User: The target is a DUF6483 family protein from Clostridium.

Target sequence: MDIEKIIKDIGKVGAKVLLNKNEKKRESVEFGQVNSIEILKGVLKRLVEEKNYSKAEDILFNELENKTSEELYNIAVEFYNLLLEKSDDDLKGGNFSKEEAQQGLEDIKRFKK

Starting binder: NSEEEELEIDKEIARRFLEYVRENARSLEEAEEAIVDFFRRLLEESRDDAERLLNILMEVLLMMVEEGPEEYSEFIVRLARAIDKMKEILKAN

The two are predicted to dock like this:
């Protein structure tokens, strides 16, 4: 991921955000609903739906390595159990396997507190 | 009207933010750190401006989650982490 491209795109999104505020008056946004755990769940769900299993796993491990919690560990367990419920063909279609899911489920045990 | 004044304040905060991140980050990890660092610095200058930045970034996050390219998934998660840290900083101050 090119950091310069991300900065440019953040600027474009930010400009759109500011334009929307100016046009609509300040809409009340419920910021209490925005937290990193809920965002992670949504990102993982979208990636799984799109069969990007390896990217979802990479993001999940990055979160686990950054900071562990009981809730994050439970999300990781649920993630691998979901993958293990899929058919071999579904996983293969995303360049993944049940063996990789089983290894991932074993690997996350080091984050259990 | 007052909305035009609010927009100009927000534009300047956004400009400073983007400049700071560009100058201080070469990776997504460094960008996450630079975002929180800039927020701390802004808070020392003006709590109102820091709160404006937090609100802007929350709206950016939500828009990127709903409309952003899938390739930005890691950045989205890191921005959400940065926002959590910013909320904790405000709570402590």

Expert: All structures and outcomes here come from computed predictions rather than measurements.

User: Is predicted binding tighter or looser after swapping the binder's alanine 14 to tryptophan and tyrosine 72 to aspartate?

Expert: Tighter, so this candidate becomes the running best. Ala14 only grazes the target's Leu18, whereas the broad tryptophan ring rests against Gly14 and Leu18. Asp72 gives up tyrosine's hydrogen bonds to the target's Lys5 and Asp9 and sits near Asp9's like charge. Trp14 seems the likelier source of the gain, though neither swap appears alone.

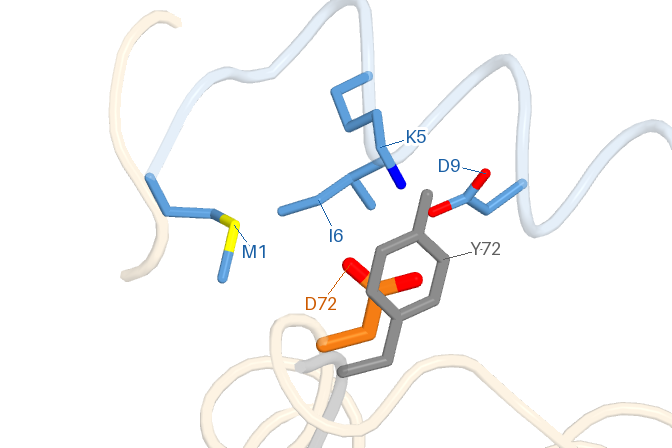
Tyrosine 72 to aspartate, with the old side chain gray, the new one orange and the target's Met1, Lys5, Ile6 and Asp9 blue. These views use one predicted model apiece and draw its polar contacts as dashes; the text goes by what most predictions agree on, which may be fewer bonds.

User: Weaker or stronger in the model: the binder with isoleucine 76 to threonine and aspartate 84 to asparagine?

Expert: Weaker. Thr76 still meets the target's Val43, but Asn84 loses aspartate's hydrogen bonds to the backbone and side chain of the target's Ser36. A neutral amide may be a poorer acceptor here, although the more polar Thr76 could also contribute.

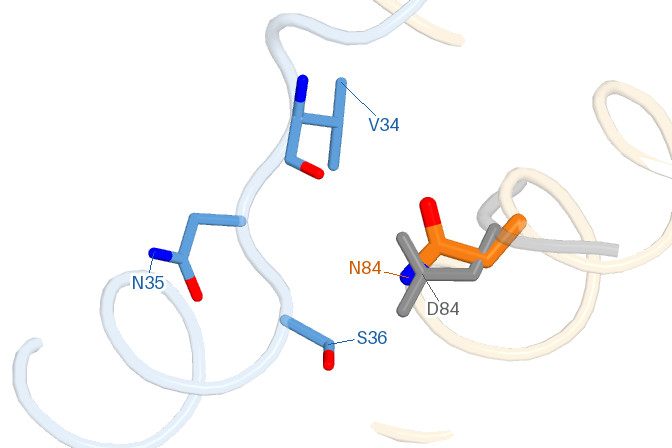
Aspartate 84 to asparagine, near the target's Val34, Asn35 and Ser36.

User: Classify predicted binding after aspartate 10 to glutamate as increased, decreased or unchanged.

Expert: Essentially unchanged, so Asp10 stays. Both acids lie against the target's Leu18 and form a salt bridge with its Lys21, whose flexible side chain probably accommodates either length.

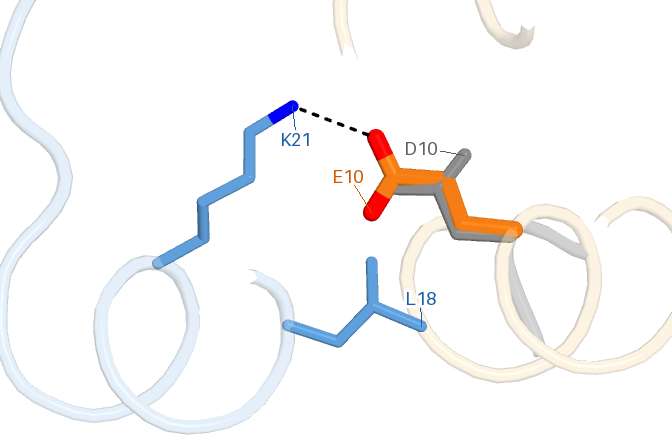
Aspartate 10 to glutamate, beside the target's Leu18 and Lys21.

User: True or false: compared with the running best, phenylalanine 75 to asparagine plus aspartate 84 to alanine changes predicted binding very little.

Expert: False; it deteriorates sharply. Phe75 covers the target's Ile6 and Ile10, while the small, polar Asn75 reaches only Ile6. Ala84 cannot make aspartate's hydrogen bonds to the target's Ser36. Either loss could matter.

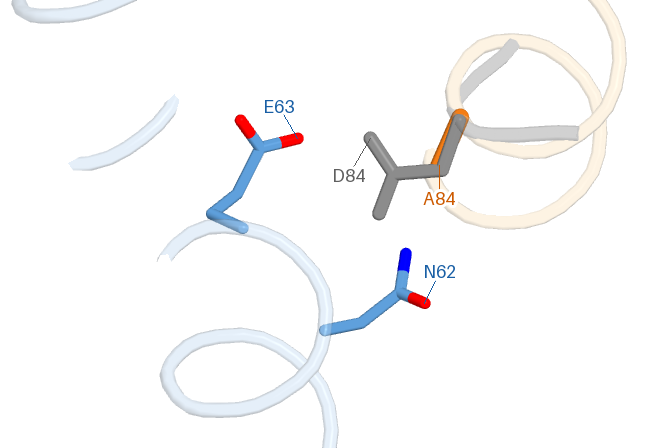
Aspartate 84 to alanine, with the old binder overlaid on the new pose, near the target's Asn62 and Glu63.

User: Should we expect tighter or looser binding after phenylalanine 17 to tyrosine and methionine 58 to tyrosine?

Expert: Looser. Either ring at 17 only brushes the target's Ile10. Tyr58 keeps methionine's contacts with the target's Phe31 and Val34 and adds a hydrogen bond to Val34's backbone. The binder's Leu62 loses Val34, however, so the rigid ring may disturb neighboring packing.

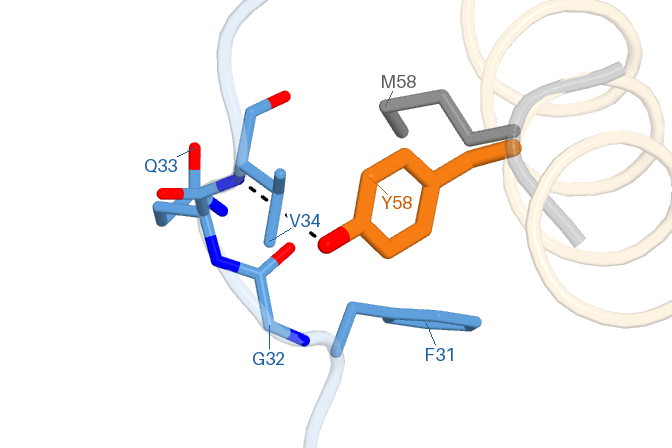
Methionine 58 to tyrosine, along the target's Phe31, Gly32, Gln33 and Val34.

User: Is the binder predicted to be weaker or stronger with leucine 28 to glutamate and glutamate 70 to proline?

Expert: Neither, and the running best stands. Glu28 touches the target's Met1 and Ile6 as leucine does. Pro70 gives up contact with the target's Leu47 and a hydrogen bond to Asn52, but removes a negative charge near Glu50. These effects may offset each other.

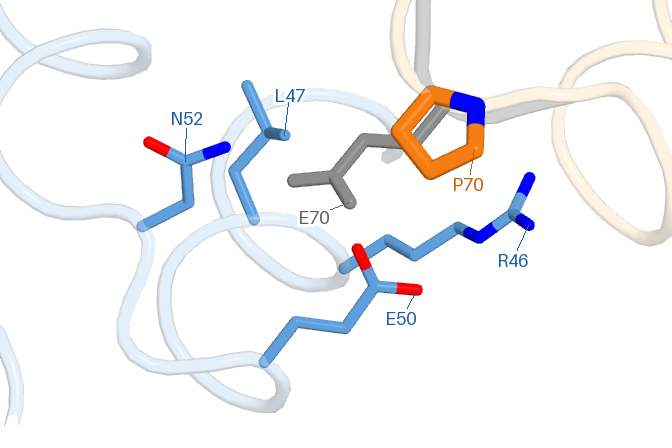
Glutamate 70 to proline, near the target's Arg46, Leu47, Glu50 and Asn52.

User: With serine 73 to glycine and alanine 80 to lysine, is computed binding increased, decreased or unchanged?

Expert: Greatly decreased. Ala80 sits against the target's Ser36 and Ile39, and Lys80 keeps only Ile39, suggesting that a long, charged side chain fits poorly. Position 73 makes little contact either way, but glycine could loosen the binder's fourth helix.

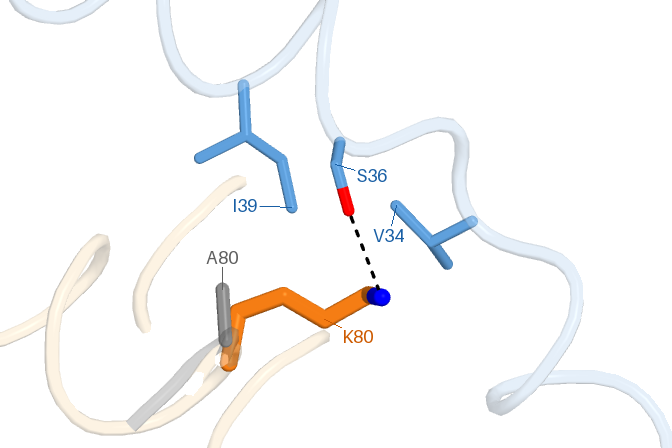
Alanine 80 to lysine, facing the target's Val34, Ser36 and Ile39.

User: True or false: glutamate 70 to proline with phenylalanine 75 to leucine leaves predicted binding much the same.

Expert: False; it improves, and both swaps join the running best. Leu75 keeps phenylalanine's contacts with the target's Ile6 and Ile10 and adds Met1. Pro70 loses the hydrogen bond to the target's Asn52 but rests against Glu50 without charge repulsion. Better nonpolar fit and charge relief may both help.

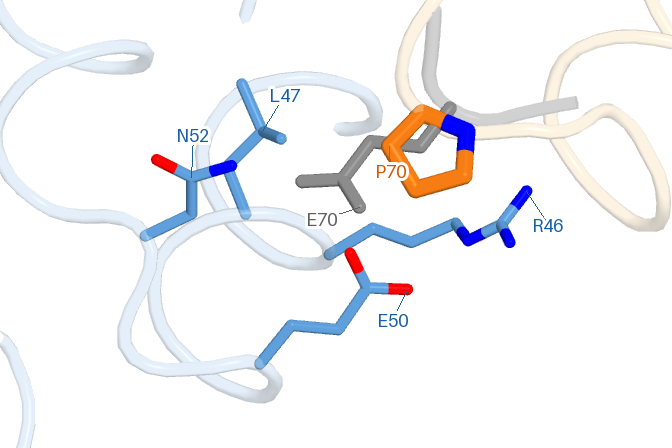
Glutamate 70 to proline, shown with the target's Arg46, Leu47, Glu50 and Asn52.

User: Tighter or looser modelled binding after alanine 25 to glycine and leucine 28 to proline?

Expert: Looser. Position 25, in a binder loop, skims the target's Ile3 either way. Leu28 lies against the target's Ile6, which proline hardly reaches. That lost packing, or an altered backbone where the second helix begins, could be responsible.

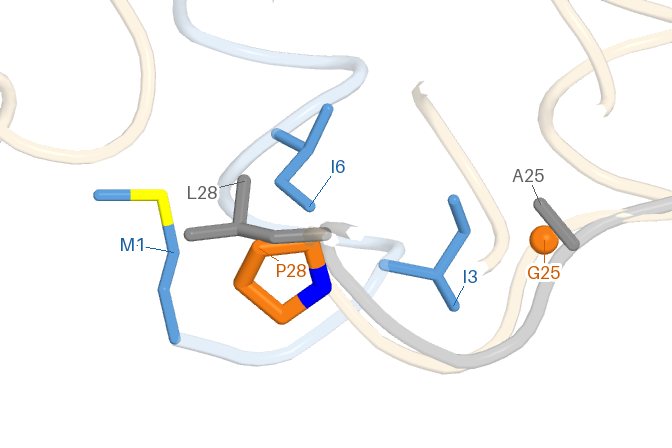
Alanine 25 to glycine and leucine 28 to proline, near the target's Met1, Ile3 and Ile6.

User: Weaker or stronger, by prediction: the binder with isoleucine 56 to leucine?

Expert: Neither, so Ile56 remains. This third-helix position trades contact with the target's Leu18 for contact with Lys21, apparently an even exchange between equally sized nonpolar side chains.

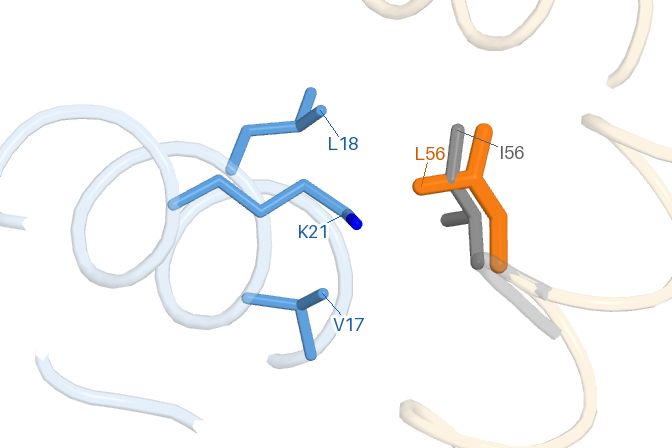
Isoleucine 56 to leucine, beside the target's Val17, Leu18 and Lys21.

User: How would you classify expected binding after serine 27 to valine and aspartate 84 to serine: increased, decreased or unchanged?

Expert: Decreased, by a wide margin. Loop position 27 stays marginal to the target's Met1 and Ile6. Ser84 loses aspartate's hydrogen bonds to the target's Ser36 and makes no lasting contact. That is the likelier cause, since serine is polar but shorter and uncharged.

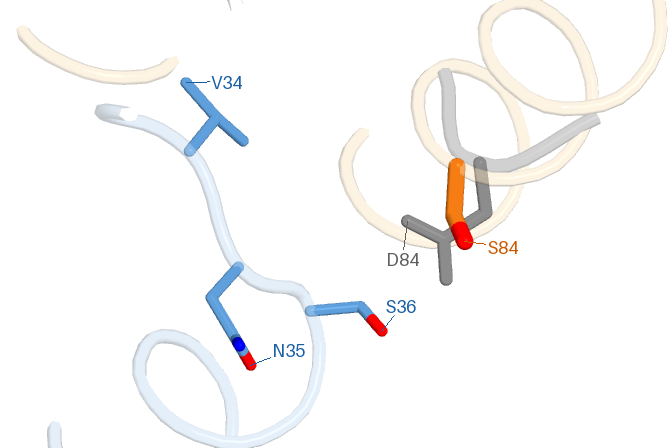
Aspartate 84 to serine, opposite the target's Val34, Asn35 and Ser36.

User: True or false: alanine 80 to glycine makes little difference to predicted binding.

Expert: False; it improves, and Gly80 enters the running best. Alanine contacts the target's Ser36 and Ile39, while glycine just grazes Ser36. The binder's Glu59 gains contact with the target's Val29. The contacts don't fully explain the gain, but removing the methyl group may let the helices settle more comfortably.

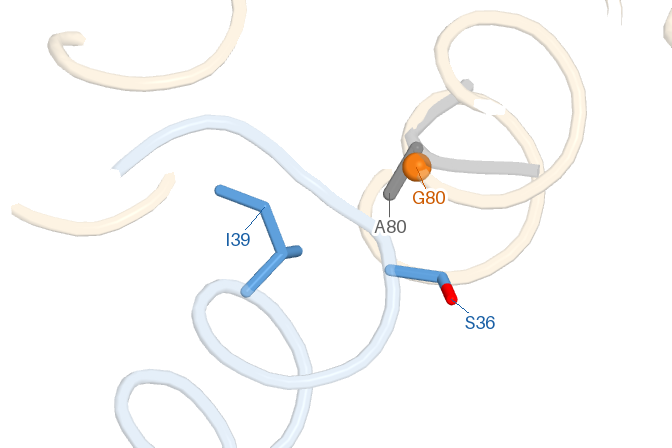
Alanine 80 to glycine, facing the target's Ser36 and Ile39.

User: Is computed binding tighter or looser after valine 21 to aspartate and isoleucine 56 to valine?

Expert: Looser. Asp21 still touches the target's Ile7 but places a charge against that nonpolar side chain, and the shorter Val56 scarcely reaches the target's Leu18. The binder's Arg22 also loses its salt bridge to the target's Glu4. Both swaps plausibly cost something.

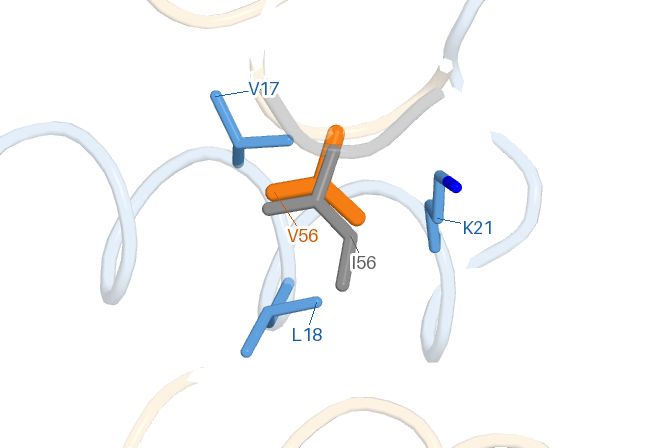
Isoleucine 56 to valine, near the target's Val17, Leu18 and Lys21.

User: Do the predictions make the binder weaker or stronger with leucine 79 to tyrosine?

Expert: Weaker. Leu79, on the fourth helix, nestles against the target's Ile10, whereas tyrosine finds no consistent partner. The larger ring with its polar tip probably cannot occupy the same nonpolar space.

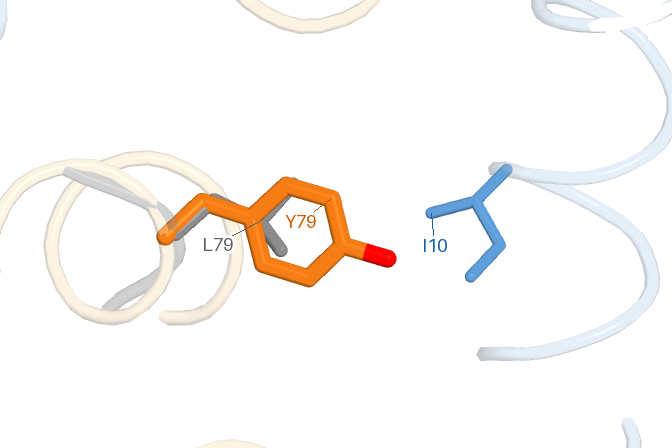
Leucine 79 to tyrosine, beside the target's Ile10.

User: Classify modelled binding after leucine 18 to phenylalanine and asparagine 55 to aspartate: increased, decreased or unchanged?

Expert: Decreased. Phe18 keeps leucine's contact with the target's Gly11 and adds Ile7 and Lys8, but the binder's Arg22 loses both Ile7 and its salt bridge to Glu4, perhaps crowded out by the ring. Asp55 also largely loses asparagine's contact with the target's Phe31, so the cause is unresolved.

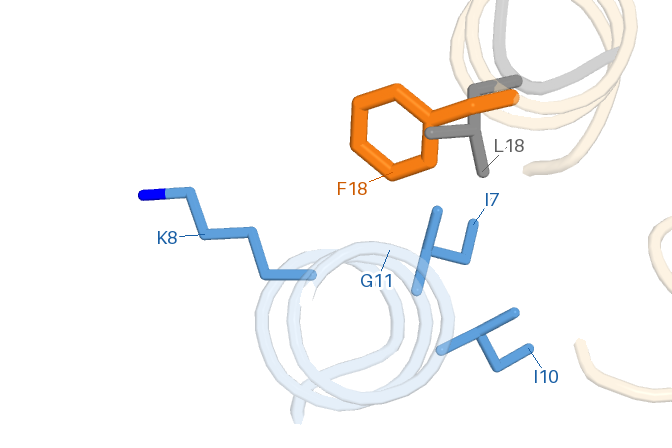
Leucine 18 to phenylalanine, among the target's Ile7, Lys8, Ile10 and Gly11.

User: True or false: aspartate 84 to leucine has little effect on expected binding.

Expert: False; it deteriorates severely. Leucine touches the target's Ser36, Ile39 and Glu63 but cannot reproduce aspartate's hydrogen bonds to Ser36. This swap comes alone, so it supports the inference that those bonds matter more than added nonpolar contact.

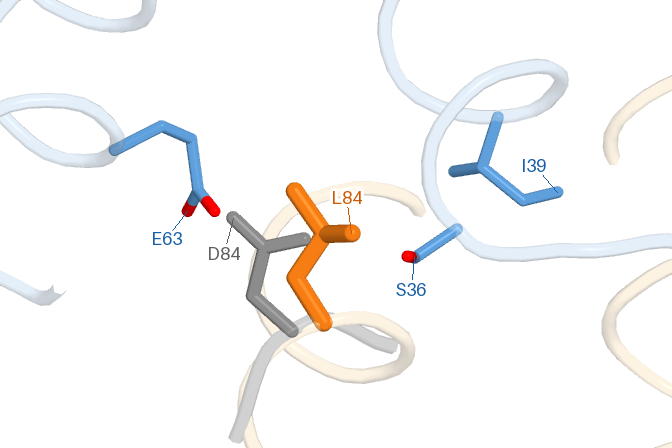
Aspartate 84 to leucine, with the old binder overlaid on the new pose, near the target's Ser36, Ile39 and Glu63.

User: Tighter or looser predicted binding after asparagine 55 to isoleucine and glycine 80 to arginine?

Expert: Much looser. Ile55 keeps the contact with the target's Phe31. Arg80 reaches the target's Ser36 and Ile39, which glycine leaves almost untouched, and forms a salt bridge with Glu63. Yet the binder's Asp84 loses its hydrogen bond to Ser36's backbone, and Arg81 its bond to the target's Asn66. Bulk at 80 may push the helices apart, though neither swap is isolated.

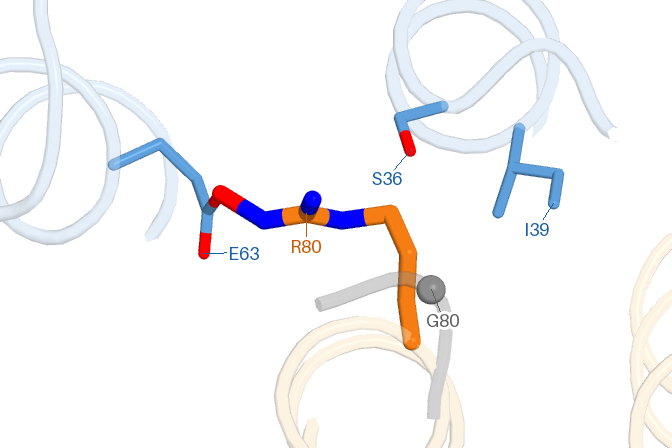
Glycine 80 to arginine, facing the target's Ser36, Ile39 and Glu63.

User: Weaker or stronger in the model: the binder with glutamate 67 to alanine?

Expert: Neither, so Glu67 stays. Alanine drops the salt bridge to the target's Lys16 and only brushes Arg46. That bridge may contribute little because water competes for both charges.

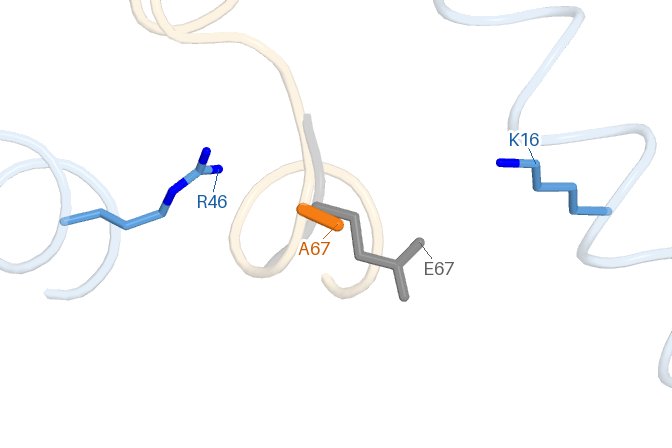
Glutamate 67 to alanine, near the target's Lys16 and Arg46.

User: Which candidate is best overall?

Expert: The one carrying Trp14, Pro70, Asp72, Leu75 and Gly80. It is predicted to bind far better than the starting binder, with a confidently modelled interface.

Its sequence: NSEEEELEIDKEIWRRFLEYVRENARSLEEAEEAIVDFFRRLLEESRDDAERLLNILMEVLLMMVEEGPPEDSELIVRLGRAIDKMKEILKAN

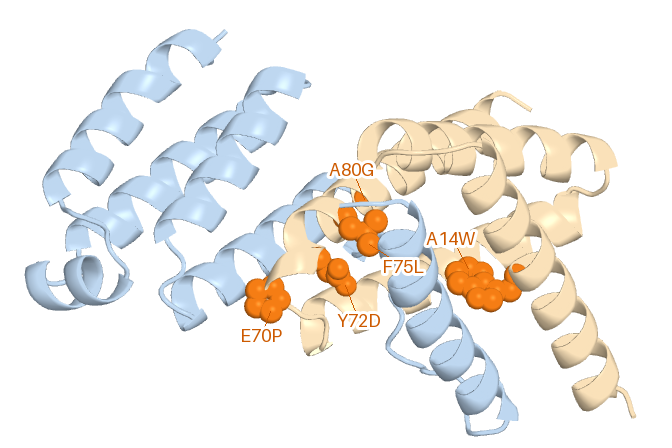
The final complex, with the target pale blue, the binder pale orange and the changed side chains as orange spheres.

User: What does this target want from a binder?

Expert: The predictions favor nonpolar side chains along the target's first helix: the binder's Trp14 over Gly14 and Leu18, Leu75 and Leu79 against Ile10, Val21 against Ile7, and isoleucine or leucine at 56. Several of these preferences rest on paired swaps.

Around the target's Ser36, they favor aspartate at binder position 84 for hydrogen bonding and a very small residue at 80, ideally glycine. Binder position 10 accepts either acid opposite the target's Lys21, while the charge at 67 looks dispensable.

They argue against replacing Asp84, placing long side chains at 80, or introducing aromatic rings at 79 and possibly 18 and 58. Extra contacts appear to be a poor trade when they displace existing packing or hydrogen bonds.